The binder covered a patch on the Clp R domain of the Chlamydia caviae chaperone ClpB, made up of two helical stretches, a neighbouring loop and the amino-terminal tail. Every effect on binding described here came from a calculation on a modelled structure, and none from an experiment.

Target sequence: MDKISDAVSEALEKAFELAQSAKNPYVSENHFLKCLLENTESLFYLIIKDIHNNPKLLTSAVDEALSLEPSVIEGSAMPKPSPGLQSLLLDAKQEAKDLGDEYLSGDHVLLAFWKSNKEPFASWKKTVKISLDDLKKLIINIRRG

Starting binder, a 63-residue minibinder: MSKLQMLIMFLRQIAWLLFPERPLSELVRQLSEKFGVPEDTVYEYADEVDRRFGGEIERQRNQ

The two are predicted to dock like this:
């Protein structure tokens, strides 16, 4: 049984394609974040938009971070999940478990990013004046709609 | 390796990370259904990746 939402699964697929086309040896949490933000109809994007009126600030910071990722010079390596992507996904799975949710979805991924304090997300998070508890309440409210 | 083969093997790594208790046969079936390739083809893809990168996979399994 796949227990990953379609939107999260698609973002992982696109993150792989992004890293491959850029010849990056890793699919990082920033590749994943980029692809999550690109789907403006996804749960992840809708939460981001609701907590900040200018989500393009985060997108721009992610693009800058991706431009600094290493590239392989020769051939096409098969990009593999970075340690950062692996830890983020395991943390998101734990968030789903803690909430009693069956599927790993965009809200769990966002909570994992929120708690991880990884750049560029951490700097963008400082521009958002809400607490973790406020974020959790907002997630519950959006899921009702 | 084709782009499709590499994507399937990437998603296999992610599935193994998140659901390590799942039987390999169930993962192969799900990848086969998702991408519309025969299950034997998914096993062949895995065998090729294991041959080319087998040292890394064996070290991870021995953890």
């Amino acid at each position: 049984m796949d227990k990953i939402s379609d939107a999260v699964s698609e973002a992982l697929e696109k993150a792989f394609e992004l890293a491959q086309s850029a010849k990056n040896p890793y699919v990082s949490e920033n590749h994943f974040l980029k692809c999550l933000l690109e789907n403006t109809e996804s749960l992840f994007y809708l939460i981001i938009k609701d907590i900040h009126n200018n989500p393009k600030l985060l997108t721009s910071a992610v693009d800058e971070a991706l431009s600094l990722e290493p590239s392989v010079i020769e051939g096409s390596a098969m990009p593999k999940p970075s340690p950062g992507l692996q830890s983020l996904l395991l943390d998101a799975k734990q968030e789903a478990k803690d909430l009693g949710d069956e599927y790993l979805s965009g809200d769990h991924v966002l909570l994992a990013f929120w708690k991880s304090n990884k750049e560029p997300f951490a700097s963008w998070k400082k521009t958002v004046k809400i607490s973790l508890d406020d974020l959790k309440k907002l997630i519950i409210n959006i899921r009702r709609g | 390796m084709s782009k499709l083969q590499m994507l399937i093997m990437f998603l296999r790594q992610i599935a193994w990370l998140l659901f390590p208790e799942r039987p390999l046969s169930e993962l192969v079936r799900q990848l086969s259904e998702k991408f519309g390739v025969p299950e034997d083809t998914v096993y062949e893809y895995a065998d090729e990746v294991d041959r080319r990168f087998g040292g890394e996979i064996e070290r991870q399994r021995n953890q």

In the starting model, the binder's first helix made most of the contacts. Its Phe10 sat among the target's Leu12, Phe16, Val27 and Pro81, while Leu17 and Leu18 lay against the target's Leu89 and Leu90. Each design added substitutions to the parent sequence, meaning the best so far, and was compared with it.

Design 1 combined K3R, L7F, E26N and V49R, and predicted binding was much weaker. Binder Val49 had touched the target's Met78, a contact the charged arginine did not keep. Phe7 met the target's Glu13 and Phe16 as leucine had, but binder Leu11 lost Glu13. Lost nonpolar contact may have contributed, though no substitution could be singled out.

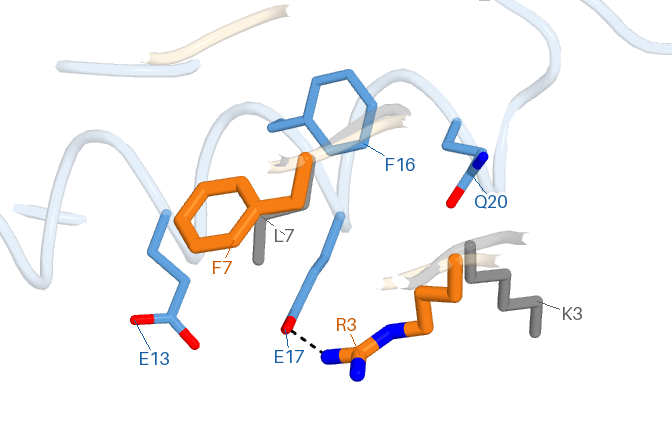
L7F and K3R near target Glu13, Phe16, Glu17 and Gln20, with old side chains gray, new ones orange and target residues blue. In every panel, a dashed line is a polar contact in that particular model; the text counts only contacts that most of the models share.

With R22Q and Q60M, design 2 was predicted to bind more tightly. Gln22, in the binder's loop, gave up arginine's salt bridge to the target's Asp2. In the third helix, Met60 reached the target's Gln86 and Ser87, where glutamine had made no lasting contact. That added surface plausibly outweighed the lost ion pair, and this became the parent sequence.

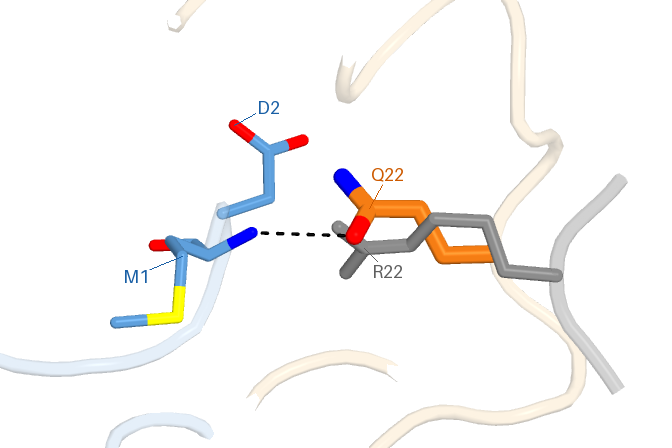
R22Q beside target Met1 and Asp2.

Design 3 introduced R12I, Q13M, Y45W and F53Y, and predicted binding was stronger. Binder Gln13 had touched only the target's Pro81, whereas the flexible, nonpolar methionine also covered Met78 and Lys80. Binder residue 53 shifted from the target's Met78 to Lys80, and residues 12 and 45 stayed off the interface. Fuller coverage of the target loop was a likely explanation, and all four substitutions were carried forward.

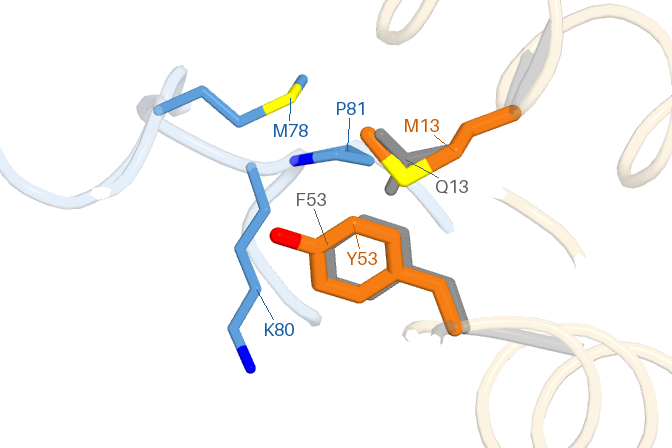
Q13M and F53Y with target Met78, Lys80 and Pro81.

E39K and R52K, in design 4, left predicted binding essentially unchanged. Both sat in the binder's third helix and neither engaged the target before or after, which probably explained why even a charge reversal was tolerated. The parent sequence stood.

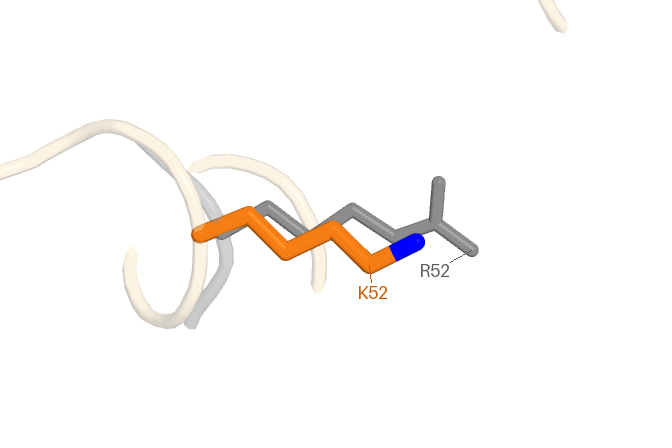
R52K, with no target residue near enough to be drawn.

Design 5 paired A15M with F35E and was predicted to bind about as tightly as the parent sequence. Binder Met15 added the target's Ile4 to alanine's contact with Met1, while Glu35 put a negative charge near the target's Glu13, which phenylalanine had only grazed. The effects may have cancelled or both been small, and neither substitution was kept.

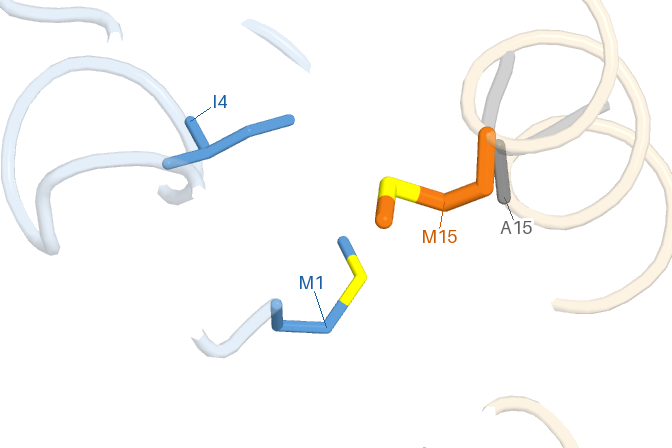
A15M next to target Met1 and Ile4.

For design 6, carrying L7F and L17D, predicted binding was weaker. Binder Leu17 had rested on the target's Gln86 and Leu90, and the short, charged aspartate scarcely reached them, a poor match for a partly greasy surface. Phe7 kept leucine's partners, but binder Leu11 again lost the target's Glu13, as in design 1, so the larger ring may have shared the cost.

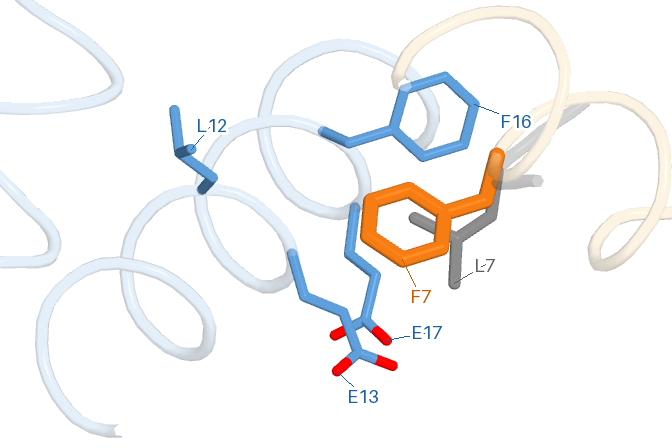
L7F among target Leu12, Glu13, Phe16 and Glu17.

A15V and L18Y gave design 7, which was predicted to bind far more weakly. Binder Val15 still touched the target's Met1. Tyr18 retained leucine's contacts with the target's Leu89 and Leu90 and even added a hydrogen bond to the Gln86 backbone. However, its side chain no longer lay against Lys93, while binder Ile14 lost the target's Leu89 and Leu17 lost Gln86. Perhaps the added bulk disturbed the fit of the whole helix.

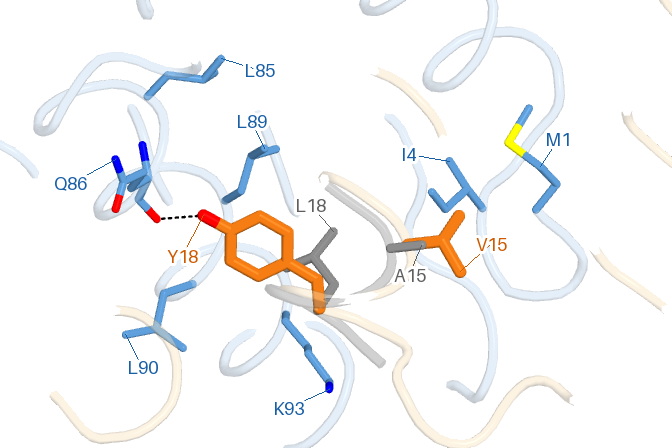
L18Y and A15V with target Met1, Ile4, Gln86, Leu89, Leu90 and Lys93.

Design 8 contained M9L, F10Q, L18R and Q30N, and predicted binding became much weaker. The model could not place this binder reliably, so its contacts could not be read. Phe10 and Leu18 had each occupied a hydrophobic site on the target, and making them polar and charged, respectively, probably removed support at both.

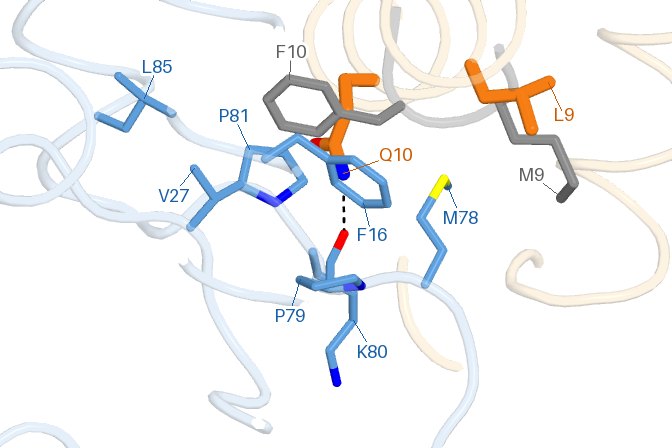
F10Q and M9L with target Phe16, Val27, Met78 and Pro81.

Design 9, with F10H, F35I and Y53W, was predicted to bind more weakly. Binder His10 hydrogen-bonded to the backbone of the target's Pro79 but lost phenylalanine's contacts with Leu12 and Val27, and nearby Ile14 lost the target's Pro81 and Leu89. Trp53 added the target's Met78, while Ile35 stayed clear of the interface. A smaller, polar ring seemed a poor filling for this pocket, even with a new hydrogen bond.

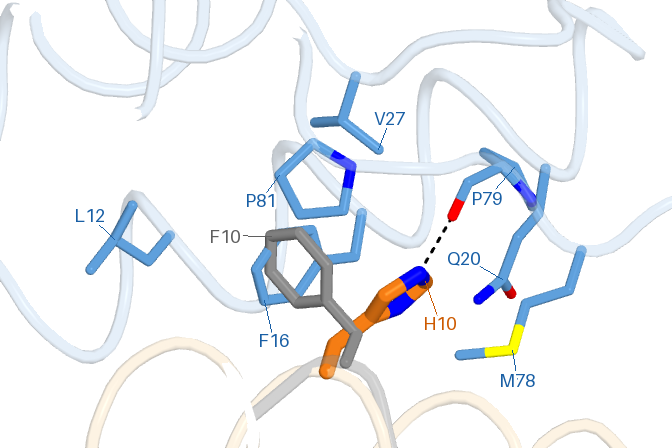
F10H with target Leu12, Phe16, Val27, Pro79 and Pro81.

M13Y, W16F and D50E came together in design 10, and predicted binding was stronger. Binder Tyr13 kept methionine's contacts with the target's Lys80 and Pro81 and traded Met78 for Gln86, with which it formed a hydrogen bond. Tyrosine suited this mixed surface, offering both a flat ring and a polar tip. Binder Tyr53 picked up the target's Met78, and Glu56 reached Lys80. Residues 16 and 50 made no steady target contact, making Tyr13 the likeliest contributor, although it was not tested alone. This became the new parent sequence.

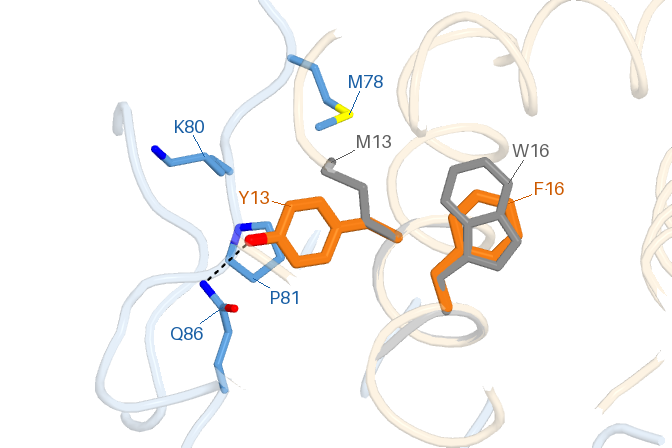
M13Y and W16F with target Met78, Lys80, Pro81 and Gln86.

Design 11 made L11I and E26Y, with no appreciable change in predicted binding. Binder Ile11 kept the target's Glu13 and added Met1, while Tyr26 gained the target's Asp2 as Gln22 lost it. These tail contacts apparently counted for little, and the parent sequence was retained.

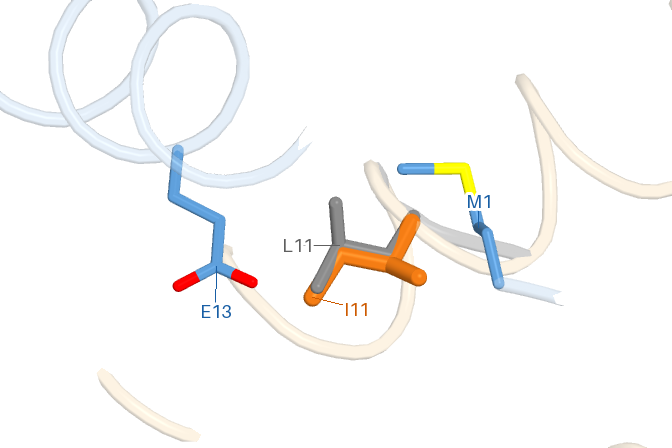
L11I between target Met1 and Glu13.

After Q22L and Q30D, in design 12, predicted binding was again about the same. Binder Leu22 dropped glutamine's contact with the target's Asp2, and Asp30 brought a like charge close to that residue. The tail may have been too exposed or flexible for either to matter, and the pair was set aside.

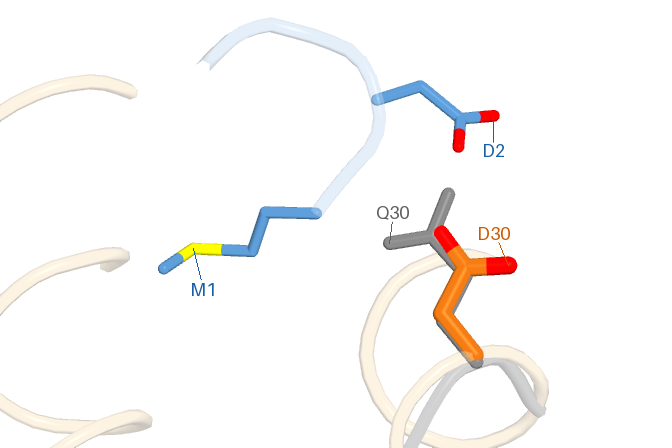
Q30D near target Met1 and Asp2.

Design 13 tried M6L, K34N and R61L, and its predicted binding was comparable to that of the parent sequence, which stayed in place. Binder Leu6 kept the target's Phe16, Ala77 and Met78 but lost Gln20. Asn34 gave up lysine's salt bridge to the target's Glu13, while Leu61 settled against the target's Leu90. Either the bridge was worth little or the new nonpolar contact offset its loss.

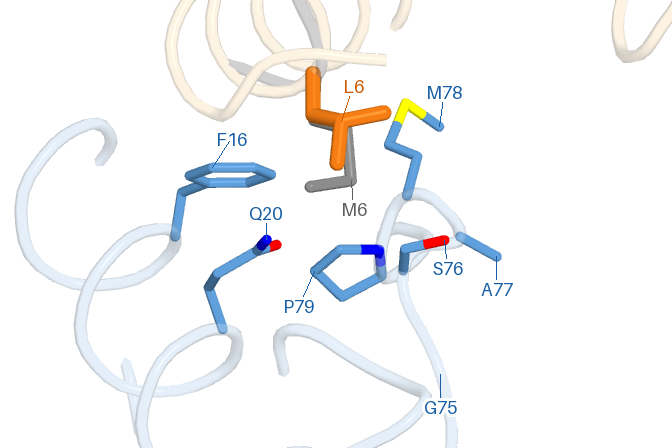
M6L with target Phe16, Gln20, Ala77 and Met78.

F10L, Y13E and L17I made design 14, for which predicted binding was weaker. Binder Leu10 no longer reached the target's Leu12. Glu13 of the binder held only the target's Pro81, losing tyrosine's contact with Lys80 and hydrogen bond to Gln86. Ile17 preserved leucine's partners, so suspicion fell mainly on the two missing aromatic rings.

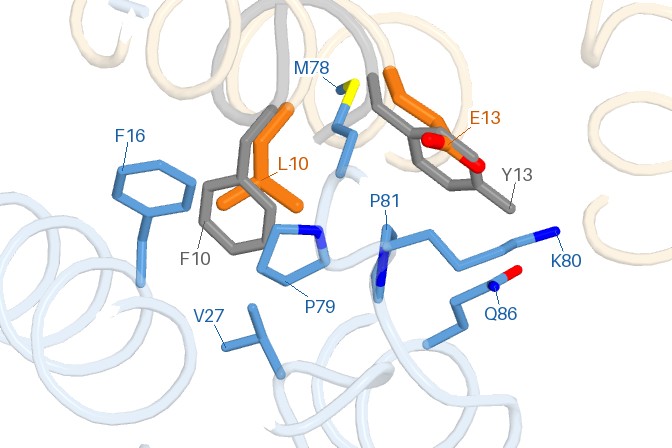
F10L and Y13E with target Phe16, Val27, Lys80, Pro81 and Gln86.

Design 15, bearing F19N and E26D, was predicted to bind much as the parent sequence did and was not adopted. In the binder's loop, Asn19 exchanged phenylalanine's contacts with the target's Lys3 and Ile4 for a hydrogen bond to the Asp2 backbone. Residue 26 remained off the interface. The tail again seemed to accept quite different chemistries.

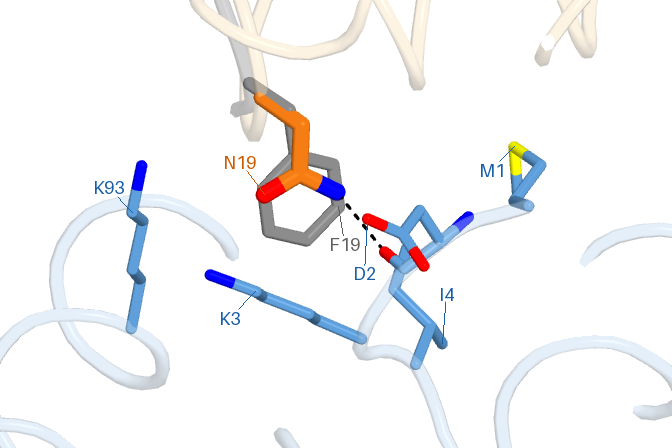
F19N with target Asp2, Lys3 and Ile4.

Design 16 combined M9P, F10L, P20A and K34A, and was predicted to bind much more weakly. Binder Leu10 again fell short of the target's Leu12, Ala34 could not bridge to the target's Glu13, and Ala20 lost a marginal contact with the target's Lys93. Proline, lacking a backbone NH, may also have distorted the first helix at position 9, consistent with binder Tyr13 and Ile14 losing the target's Lys80 and Pro81, respectively.

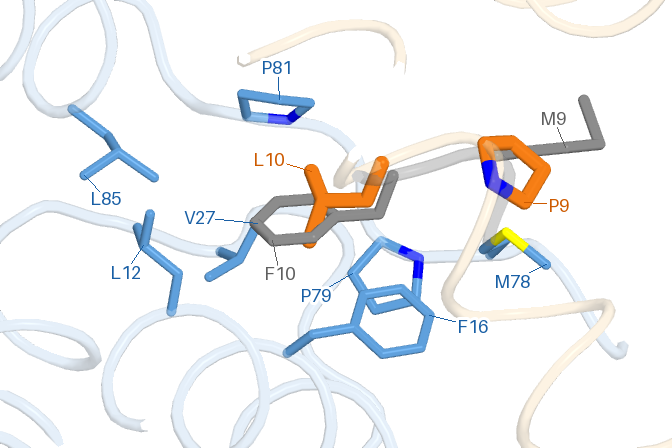
F10L and M9P with target Leu12, Phe16, Val27, Met78 and Pro81.

The best sequence overall was design 10, which had a confidently modelled interface and was predicted to bind much more tightly than the starting binder. It differed from the start by R12I, Q13Y, W16F, R22Q, Y45W, D50E, F53Y and Q60M.

Final binder: MSKLQMLIMFLIYIAFLLFPEQPLSELVRQLSEKFGVPEDTVYEWADEVERRYGGEIERMRNQ

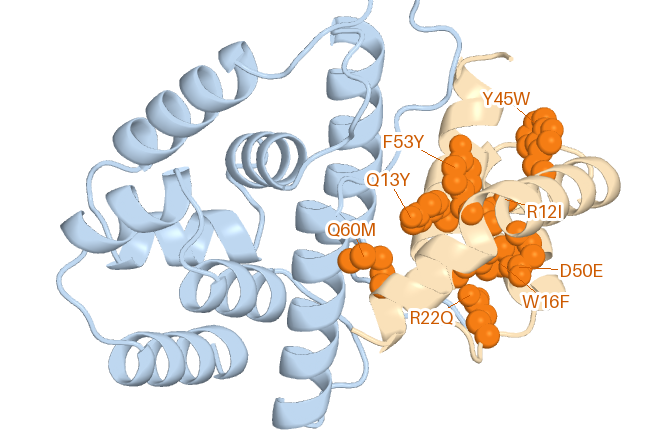
The final complex, with the target pale blue, the binder pale orange and side chains that differ from the start as orange spheres.

For this target, the predictions favored a binder helix with a continuous nonpolar face. That meant phenylalanine at position 10 for the pocket formed by the target's Leu12, Phe16, Val27 and Pro81, aliphatic side chains at 6 and 7 against Phe16, and Ile14, Leu17 and Leu18 along the patch around Leu89 and Leu90. At the edge of that face, they favored tyrosine at 13 to span the target's Pro81 and Gln86, with binder Tyr53 and Glu56 meeting Lys80 and Met60 lying over Pro83 and Gln86. Changes facing the target's amino-terminal tail offered little predicted gain.

Since substitutions always came in groups, the cautions were inferences too. The predictions argued against smaller or polar residues at binder position 10, charge at 17 or 18, larger rings at 7 or 18, glutamate at 13 and proline within the first helix. New hydrogen bonds did not rescue predicted binding when nonpolar contacts were lost along with them.